The binder, a nanobody, covered a mostly helical patch on a putative peroxiredoxin from Sphingobium: small and hydrophobic side chains, a couple of glutamates and an adjoining loop. Every structure and binding outcome here was computed, and nothing was measured.

Target sequence: MRDLRIIVTTGDAERLRGALVLACAQAALGGQASIFLQLDAVGLLQPSTQAPRDDAHRAAGLPTLATLVEEAVALGVTLTACQSGLALYRLSVGELPDGVEVGGPVSFLQATHDQARLILA

Starting binder: QVQLQESGGGLVQAGGSLRLSCKASGIILEYLLVTWYRQAPGKERELVALIAFKDKIRTVDSVKGRFTISRDNVQNTVYLEMNNLKPEDTAVYYCNAWSLDSGLSYWGQGTQVTVSS

Co-folded model of the target and the binder:
């Protein structure tokens, strides 16, 4: 099963939710999945009681953003926050959800093998 | 309608054991991601263990080696075997079933586990 590697660059929570669902599905099927969060996407990882549209998702019987992140990490999905995004939002590593790693574009591309599926969400 | 029913909670002394059950009706757990969560008074809910397709299992470090998750597809039930219980395991335990295909997620009402010292 080819690795699934997803880049999320926007602060649009819906794009990150979509990336997380696909990554969770890949991991549940026994494959490798990674999400690299750049720029405004890193802001979605800030400590918060609620993400945009969490109430709408909950009312529809869907997981909240925080639940999706927690499930993804537990399934072995690699979540990496870009160092520049941390600087942009003045976030420390300790403020990230448990299991989220820190990295940059060079290390992300070095880990992306020729056979991997690379998706920009 | 879809229902998840947790059972097996109760009061137990430290070092003891309990087996929690999450029995489903209206949905088949074999094809879902089933996760046990717990919530202690005044604390955030936390993931404890999950079982995915082909019995792929994950447990959190704080309970690794003490808790075991398993599935009985004939009974449409997921179990959490809890051994060597500690007072810090005291919480309401919730079963969640998540369909990665539909996106829909279902919760049980929870079962209380109380571990006395």
């Amino acid at each position: 099963m080819r690795d699934l590697r997803i880049i999320v660059t926007t602060g649009d929570a819906e794009r990150l939710r979509g990336a997380l669902v696909l990554a969770c599905a890949q991991a549940a099927l026994g494959g490798q999945a990674s999400i690299f969060l750049q720029l405004d996407a890193v802001g979605l990882l800030q400590p918060s009681t609620q993400a945009p549209r969490d109430d709408a998702h909950r009312a529809a019987g869907l997981p909240t953003l925080a639940t999706l992140v927690e499930e993804a990490v537990a399934l072995g999905v690699t979540l990496t926050a870009c160092q520049s995004g941390l600087a942009l939002y003045r976030l420390s590593v300790g403020e990230l959800p448990d299991g989220v790693e820190v990295g940059g574009p060079v290390s992300f591309l070095q880990a992306t093998h020729d056979q991997a599926r690379l998706i920009l969400a | 309608q879809v229902q998840l029913q947790e059972s097996g909670g109760g009061l137990v002394q430290a070092g003891g054991s309990l087996r929690l059950s999450c029995k489903a009706s209206g949905i088949i757990l074999e094809y879902l991601l089933v996760t046990w969560y717990r919530q202690a008074p005044g604390k955030e809910r936390e993931l404890v263990a999950l079982i995915a397709f082909k019995d792929k299992i994950r447990t959190v470090d704080s309970v690794k080696g003490r808790f075991t998750i398993s599935r009985d597809n004939v009974q449409n039930t997921v179990y959490l075997e809890m051994n060597n219980l500690k007072p810090e395991d005291t919480a309401v335990y919730y079963c969640n079933a998540w369909s990665l295909d539909s996106g829909l997620s279902y919760w049980g009402q929870g079962t209380q586990v109380t571990v006395s010292s």

Numbering runs sequentially along each chain, without an antibody scheme. At the start, the binder's CDR2 lay against target Ala28, Leu29, Ala74 and Leu75, and its CDR3 reached the Gly61–Pro63 loop. Binder Thr35 and Tyr37 hydrogen-bonded to target Glu71. Each round modified the best design so far, which I call the template. Substituted residues are always the binder's.

## Round 1: position 52

The way I see it, Ala52→Trp was a predicted gain for binding. Alanine had only grazed target Leu75, whereas tryptophan packed against Leu75 and Ala28 and hydrogen-bonded to the Ala28 backbone. The indole probably suited the spot by offering both a broad nonpolar face and an NH donor. Trp52 joined the template.

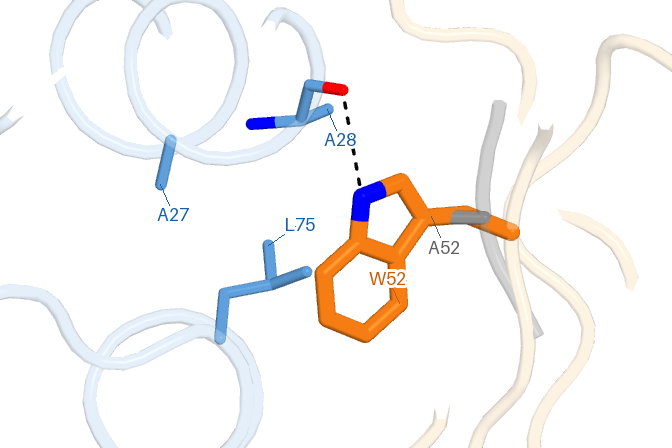
Ala52→Trp by target Ala27, Ala28 and Leu75, with the old side chain gray, the new one orange and target residues blue. Here and below, any dashes link polar atoms that lie close in one sampled model; only those that persist from model to model count as bonds in the text.

## Round 2: positions 58, 103 and 104

I'd call Arg58→Lys + Gly103→Met + Leu104→Ile a heavy loser for predicted binding. Met103 reached target Val21, but Lys58 loosened on Ala74, Ile104 loosened on Gly61, and binder Phe53 left Leu29. The scattered losses may have outweighed the new contact.

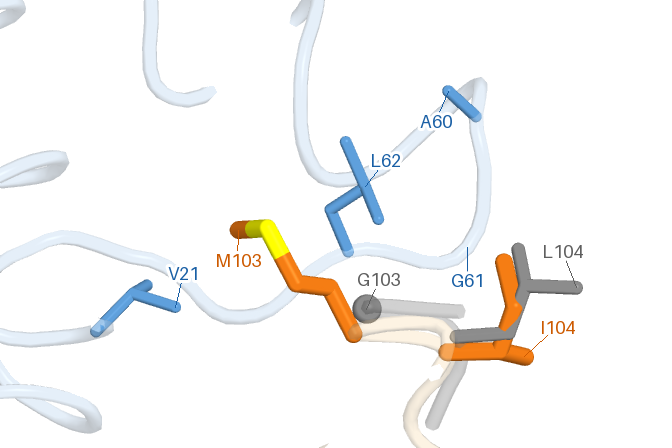
Gly103→Met + Leu104→Ile near target Val21, Gly61 and Leu62.

## Round 3: position 98

The Trp98→Arg variant was predicted to bind more weakly than the template. Tryptophan in CDR3 had covered target Cys24, Pro63, Leu68 and Glu71. Arginine kept Pro63 and formed a salt bridge with Glu71, but surrendered the other packing, and binder Thr35 lost its Glu71 hydrogen bond. Here the charge pair apparently fell short of compensating.

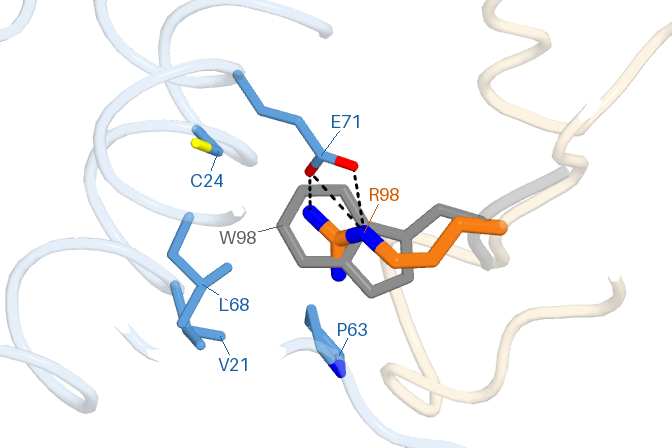
Trp98→Arg among target Cys24, Pro63, Leu68 and Glu71.

## Round 4: positions 35, 98 and 100

With Thr35→Asn + Trp98→His + Leu100→Glu installed, the binder was expected to be far inferior. No reliable pose emerged. The original side chains had engaged target Glu71, Cys24 and their neighbors, so a smaller ring and a new acid plausibly fitted badly, though no substitution was isolated.

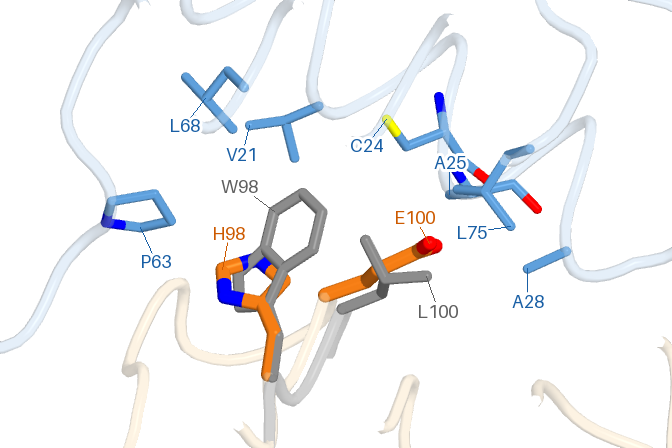
Trp98→His + Leu100→Glu laid onto the earlier pose, near target Cys24, Pro63 and Leu68.

## Round 5: positions 98, 103 and 105

For Trp98→Arg + Gly103→Met + Ser105→Gly, the computed verdict was an equivalent binder, so the template stayed. Arg98 again traded packing for the salt bridge, while Met103 settled on target Val21 and Pro63, perhaps making up the difference. Gly105 kept serine's backbone hydrogen bond to Gly61.

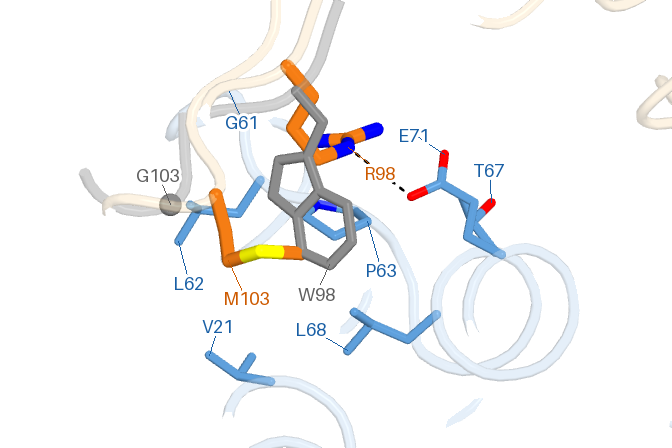
Trp98→Arg + Gly103→Met near target Val21, Pro63 and Glu71.

## Round 6: positions 52, 53 and 98

To my eye, Trp52→Ala + Phe53→Leu + Trp98→Arg was a predicted loss. Ala52 gave up the hold on target Ala28, and Leu53 merely brushed it where phenylalanine had covered Ala28 and Leu29. Arg98 made its salt bridge, but removing so much aromatic surface probably cost more.

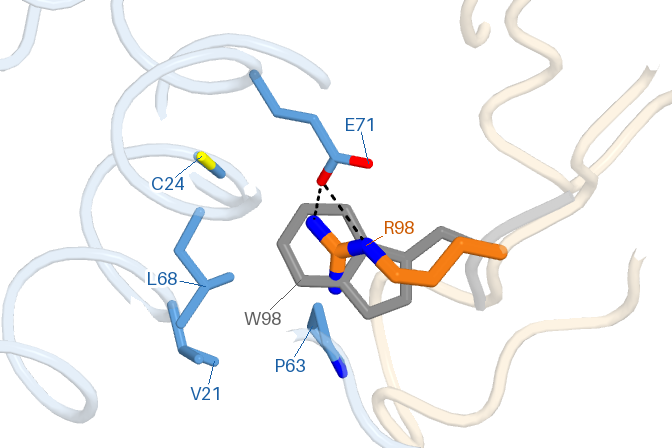
Trp98→Arg beside target Pro63, Leu68 and Glu71.

## Round 7: position 103

I'd call Gly103→Pro a major loser for modelled binding. Glycine had only skimmed the target's Gly61–Pro63 loop, yet the variant had no dependable pose. Proline's restricted backbone may have distorted CDR3.

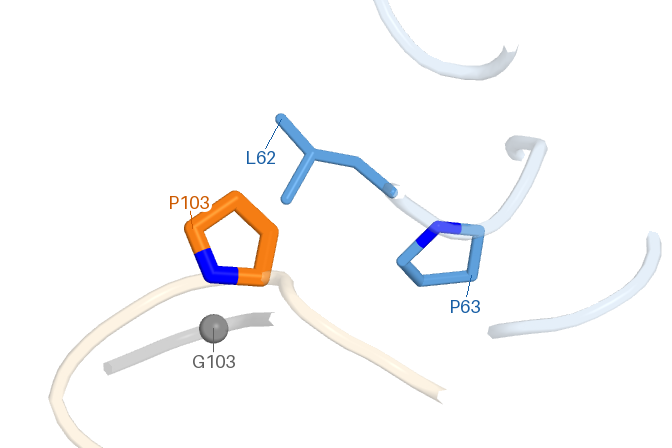
Gly103→Pro next to target Leu62 and Pro63.

## Round 8: position 58

The Arg58→Tyr variant's predicted binding was on par with the template's, and it was not kept. Both side chains rested on target Ala74, suggesting that this contact needed no positive charge. Binder Phe53 lost its packing without an evident penalty.

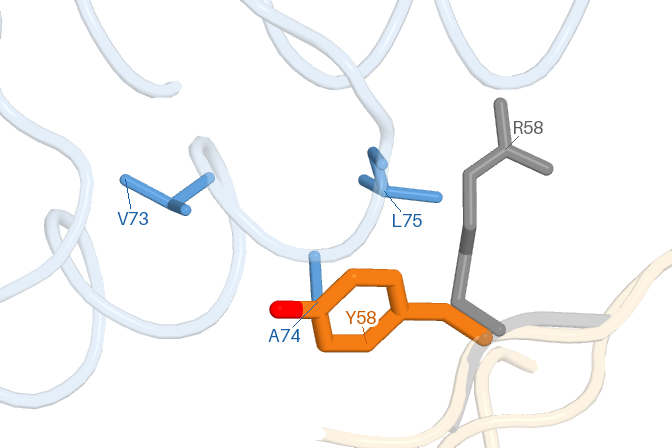
Arg58→Tyr by target Val73, Ala74 and Leu75.

## Round 9: position 98

With Trp98→Leu in place, the binder was predicted to be far inferior. Leucine retained only target Pro63, and binder Thr35 lost its hydrogen bond to Glu71. Having neither tryptophan's breadth nor arginine's charge probably explained the larger drop.

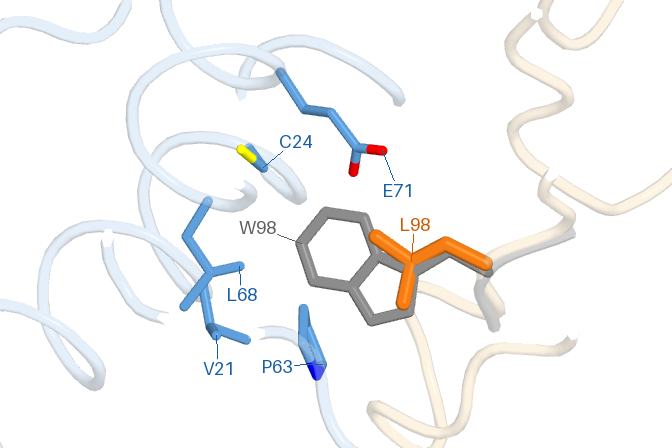
Trp98→Leu among target Cys24, Pro63, Leu68 and Glu71.

## Round 10: position 105

The predicted verdict on Ser105→Asp was an impaired binder. Aspartate preserved the backbone bond to target Gly61 and packed against Leu62 and Pro63, but binder Thr35 and Trp98 lost contacts with Glu71. New contacts appeared elsewhere too, so the cause was unclear.

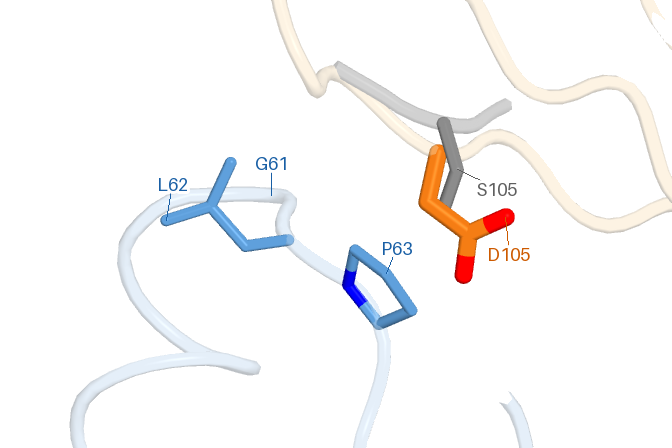
Ser105→Asp against target Gly61, Leu62 and Pro63.

## Round 11: positions 50, 58 and 98

The way I see it, Leu50→Met + Arg58→Lys + Trp98→Arg was a predicted gain. Met50 in CDR2 kept leucine's contacts with target Ala74 and Leu75 and added Glu71, while Lys58 stayed on Ala74. Arg98 packed against Glu71 and paired with its charge, although binder Thr35 and Tyr37 lost their hydrogen bonds there.

Arg98 alone had hurt, so its companions evidently mattered, perhaps through flexible methionine fitting around the glutamate. All three entered the template.

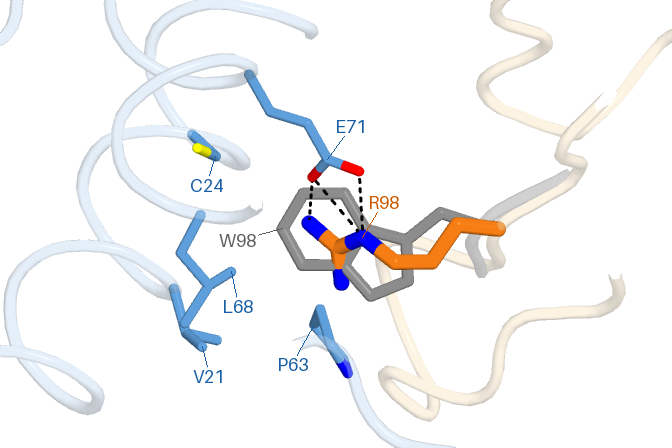
Trp98→Arg near target Pro63, Leu68 and Glu71.

## Round 12: positions 103, 104 and 105

I'd call Gly103→Met + Leu104→Ile + Ser105→Gly a winner for predicted binding. Met103 laid a nonpolar chain on target Val21 and Pro63, Ile104 eased off Gly61, and Gly105 held the backbone bond. Binder Tyr37 and Leu47 regained Glu71.

Met103 and Ile104 had fared badly in round 2, so their value seemed to depend on the surrounding residues. The trio was carried forward.

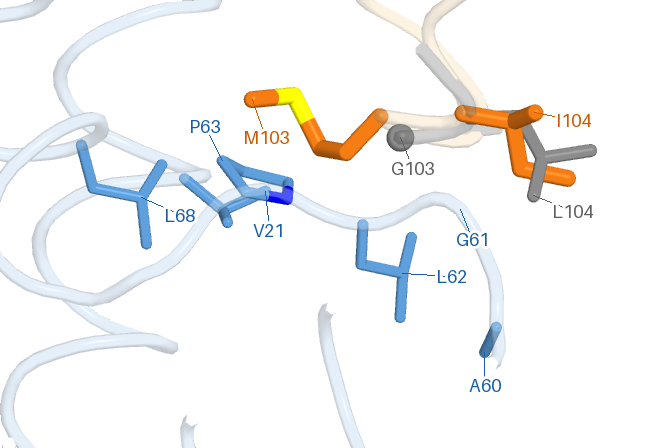
Gly103→Met + Leu104→Ile by target Val21, Gly61 and Pro63.

## Round 13: position 54

The Lys54→Gly variant was computed to bind about as well as the template and was set aside. Neither residue at this CDR2 position made lasting contact with the target.

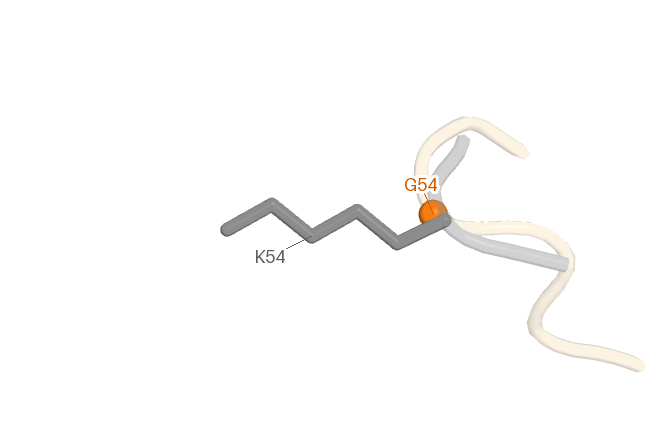
Lys54→Gly, with no target residue close enough to draw.

## Round 14: positions 53, 58 and 102

With Phe53→Leu + Lys58→Arg + Ser102→Thr installed, the binder was expected to be inferior. Arg58 added a hydrogen bond to the target's Ala74 backbone, and Thr102, like serine, hardly met Leu62. Leu53 shed phenylalanine's packing, while binder Trp52 and Arg45 lost hydrogen bonds to Ala28 and Thr67, which may have tipped the balance.

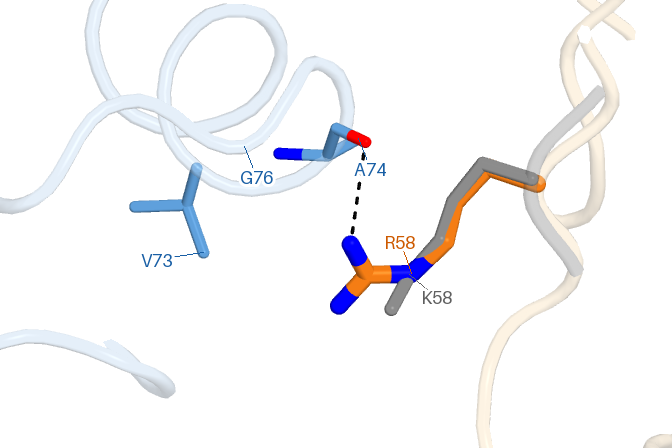
Lys58→Arg beside target Val73, Ala74 and Gly76.

## Round 15: position 31

For Tyr31→Asn, the modelled verdict was an equivalent binder, leaving the template unchanged. This CDR1 position had no consistent target contact before or after.

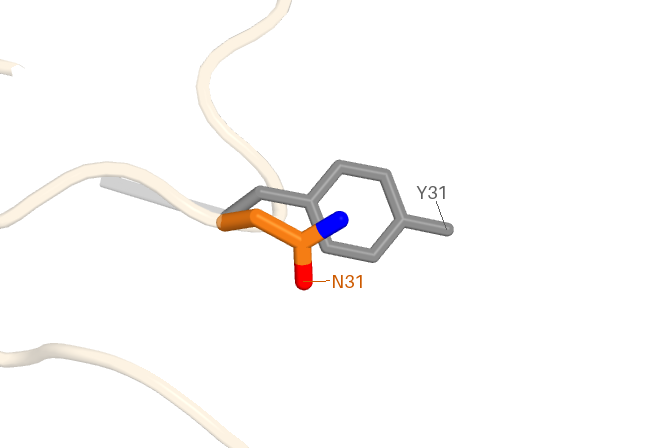
Tyr31→Asn, with no target residue within drawing range.

## Round 16: position 58

As I read the prediction, Lys58→Arg was a non-event for binding. Arginine kept the packing on target Ala74 and hydrogen-bonded to its backbone, to no clear benefit. That made it an unlikely cause of the loss in round 14. Lysine stayed.

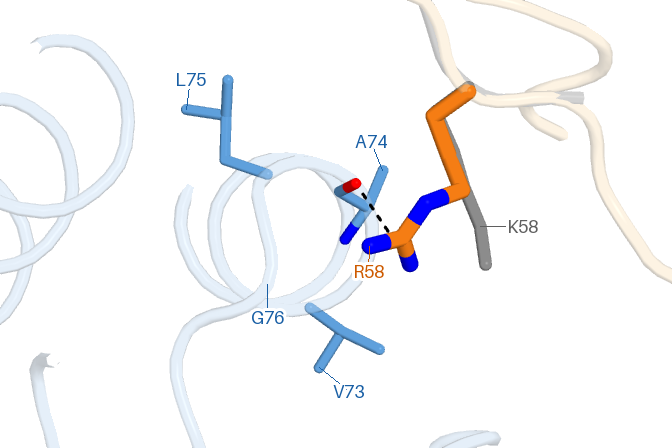
Lys58→Arg near target Ala74, Leu75 and Gly76.

## Round 17: positions 53, 102 and 105

I'd call Phe53→Gly + Ser102→Thr + Gly105→Leu a big loser for predicted binding. Gly53 abandoned target Ala28 and Leu29, Thr102 drifted from Leu62, and the hydrogen bonds from binder Trp52 and Arg45 vanished. Leu105 added packing along Gly61–Pro63, apparently too little to compensate.

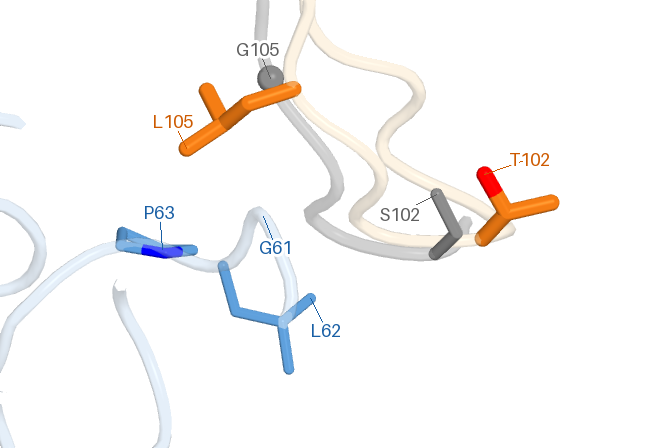
Gly105→Leu + Ser102→Thr by target Gly61, Leu62 and Pro63.

## Round 18: positions 53, 58 and 105

The Phe53→Leu + Lys58→Ser + Gly105→Ser variant was predicted to be on par with the template and was not adopted. Ser58 hydrogen-bonded to the target's Ala74 backbone, and Ser105 kept the Gly61 bond. Leu53 lost packing, and the Trp52 and Arg45 bonds went as in round 14, so the contacts did not explain the milder outcome.

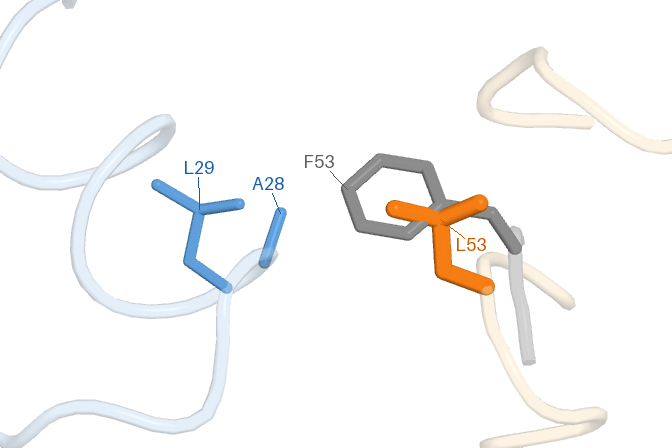
Phe53→Leu facing target Ala28 and Leu29.

## Round 19: positions 35, 53 and 103

With Thr35→Glu + Phe53→Leu + Met103→Lys installed, the binder was predicted to be far inferior. No trustworthy pose was found. Glu35 would have put an acid near target Glu71, and Lys103 a charge where methionine had covered Val21 and Pro63. Either could have been damaging, as could losing the Phe53 ring.

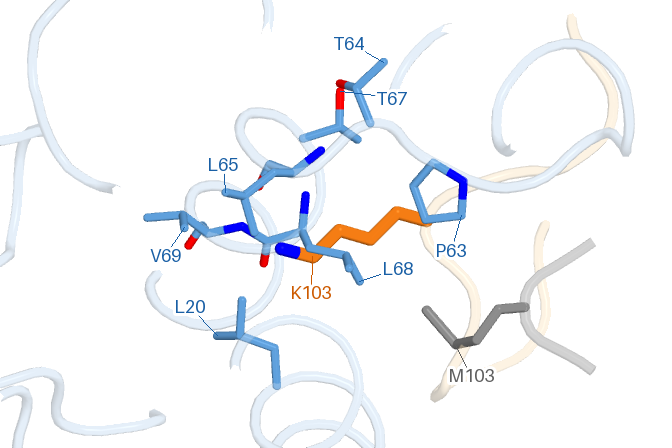
Met103→Lys laid onto the earlier pose, near target Leu20, Pro63 and Leu68.

## What the target wants

The best design was the one from round 12, with a confidently modelled interface and far better predicted binding than the start. It carried Leu50→Met + Ala52→Trp + Arg58→Lys + Trp98→Arg + Gly103→Met + Leu104→Ile + Ser105→Gly.

Final binder: QVQLQESGGGLVQAGGSLRLSCKASGIILEYLLVTWYRQAPGKERELVAMIWFKDKIKTVDSVKGRFTISRDNVQNTVYLEMNNLKPEDTAVYYCNARSLDSMIGYWGQGTQVTVSS

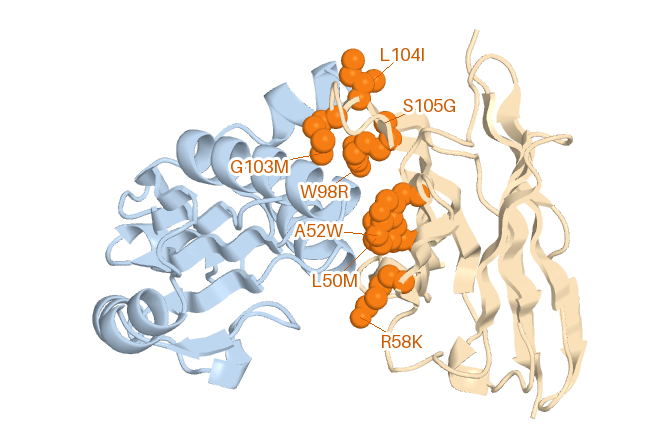
The final complex, with the target pale blue, the binder pale orange and side chains differing from the start as orange spheres.

The predictions favored broad nonpolar coverage of target Ala28, Leu29 and Leu75. Binder Trp52 was the only gain shown in isolation, and Phe53 looked worth keeping, though leucine was tolerated once. Target Glu71 was best served by binder Arg98 in company with Met50 and Tyr37, while framework Arg45 and Leu47 held Thr67 and Glu70. In CDR3, the favored arrangement put Met103 on target Val21 and Pro63, with a small residue at 105 bonding through its backbone to Gly61.

Binder positions 31, 54 and 58 tolerated the single changes tried. The predictions argued against leucine at 98, proline at 103 and aspartate at 105 and, less directly, against stripping the side chain at 53 or adding acids at 35 and 100 or lysine at 103.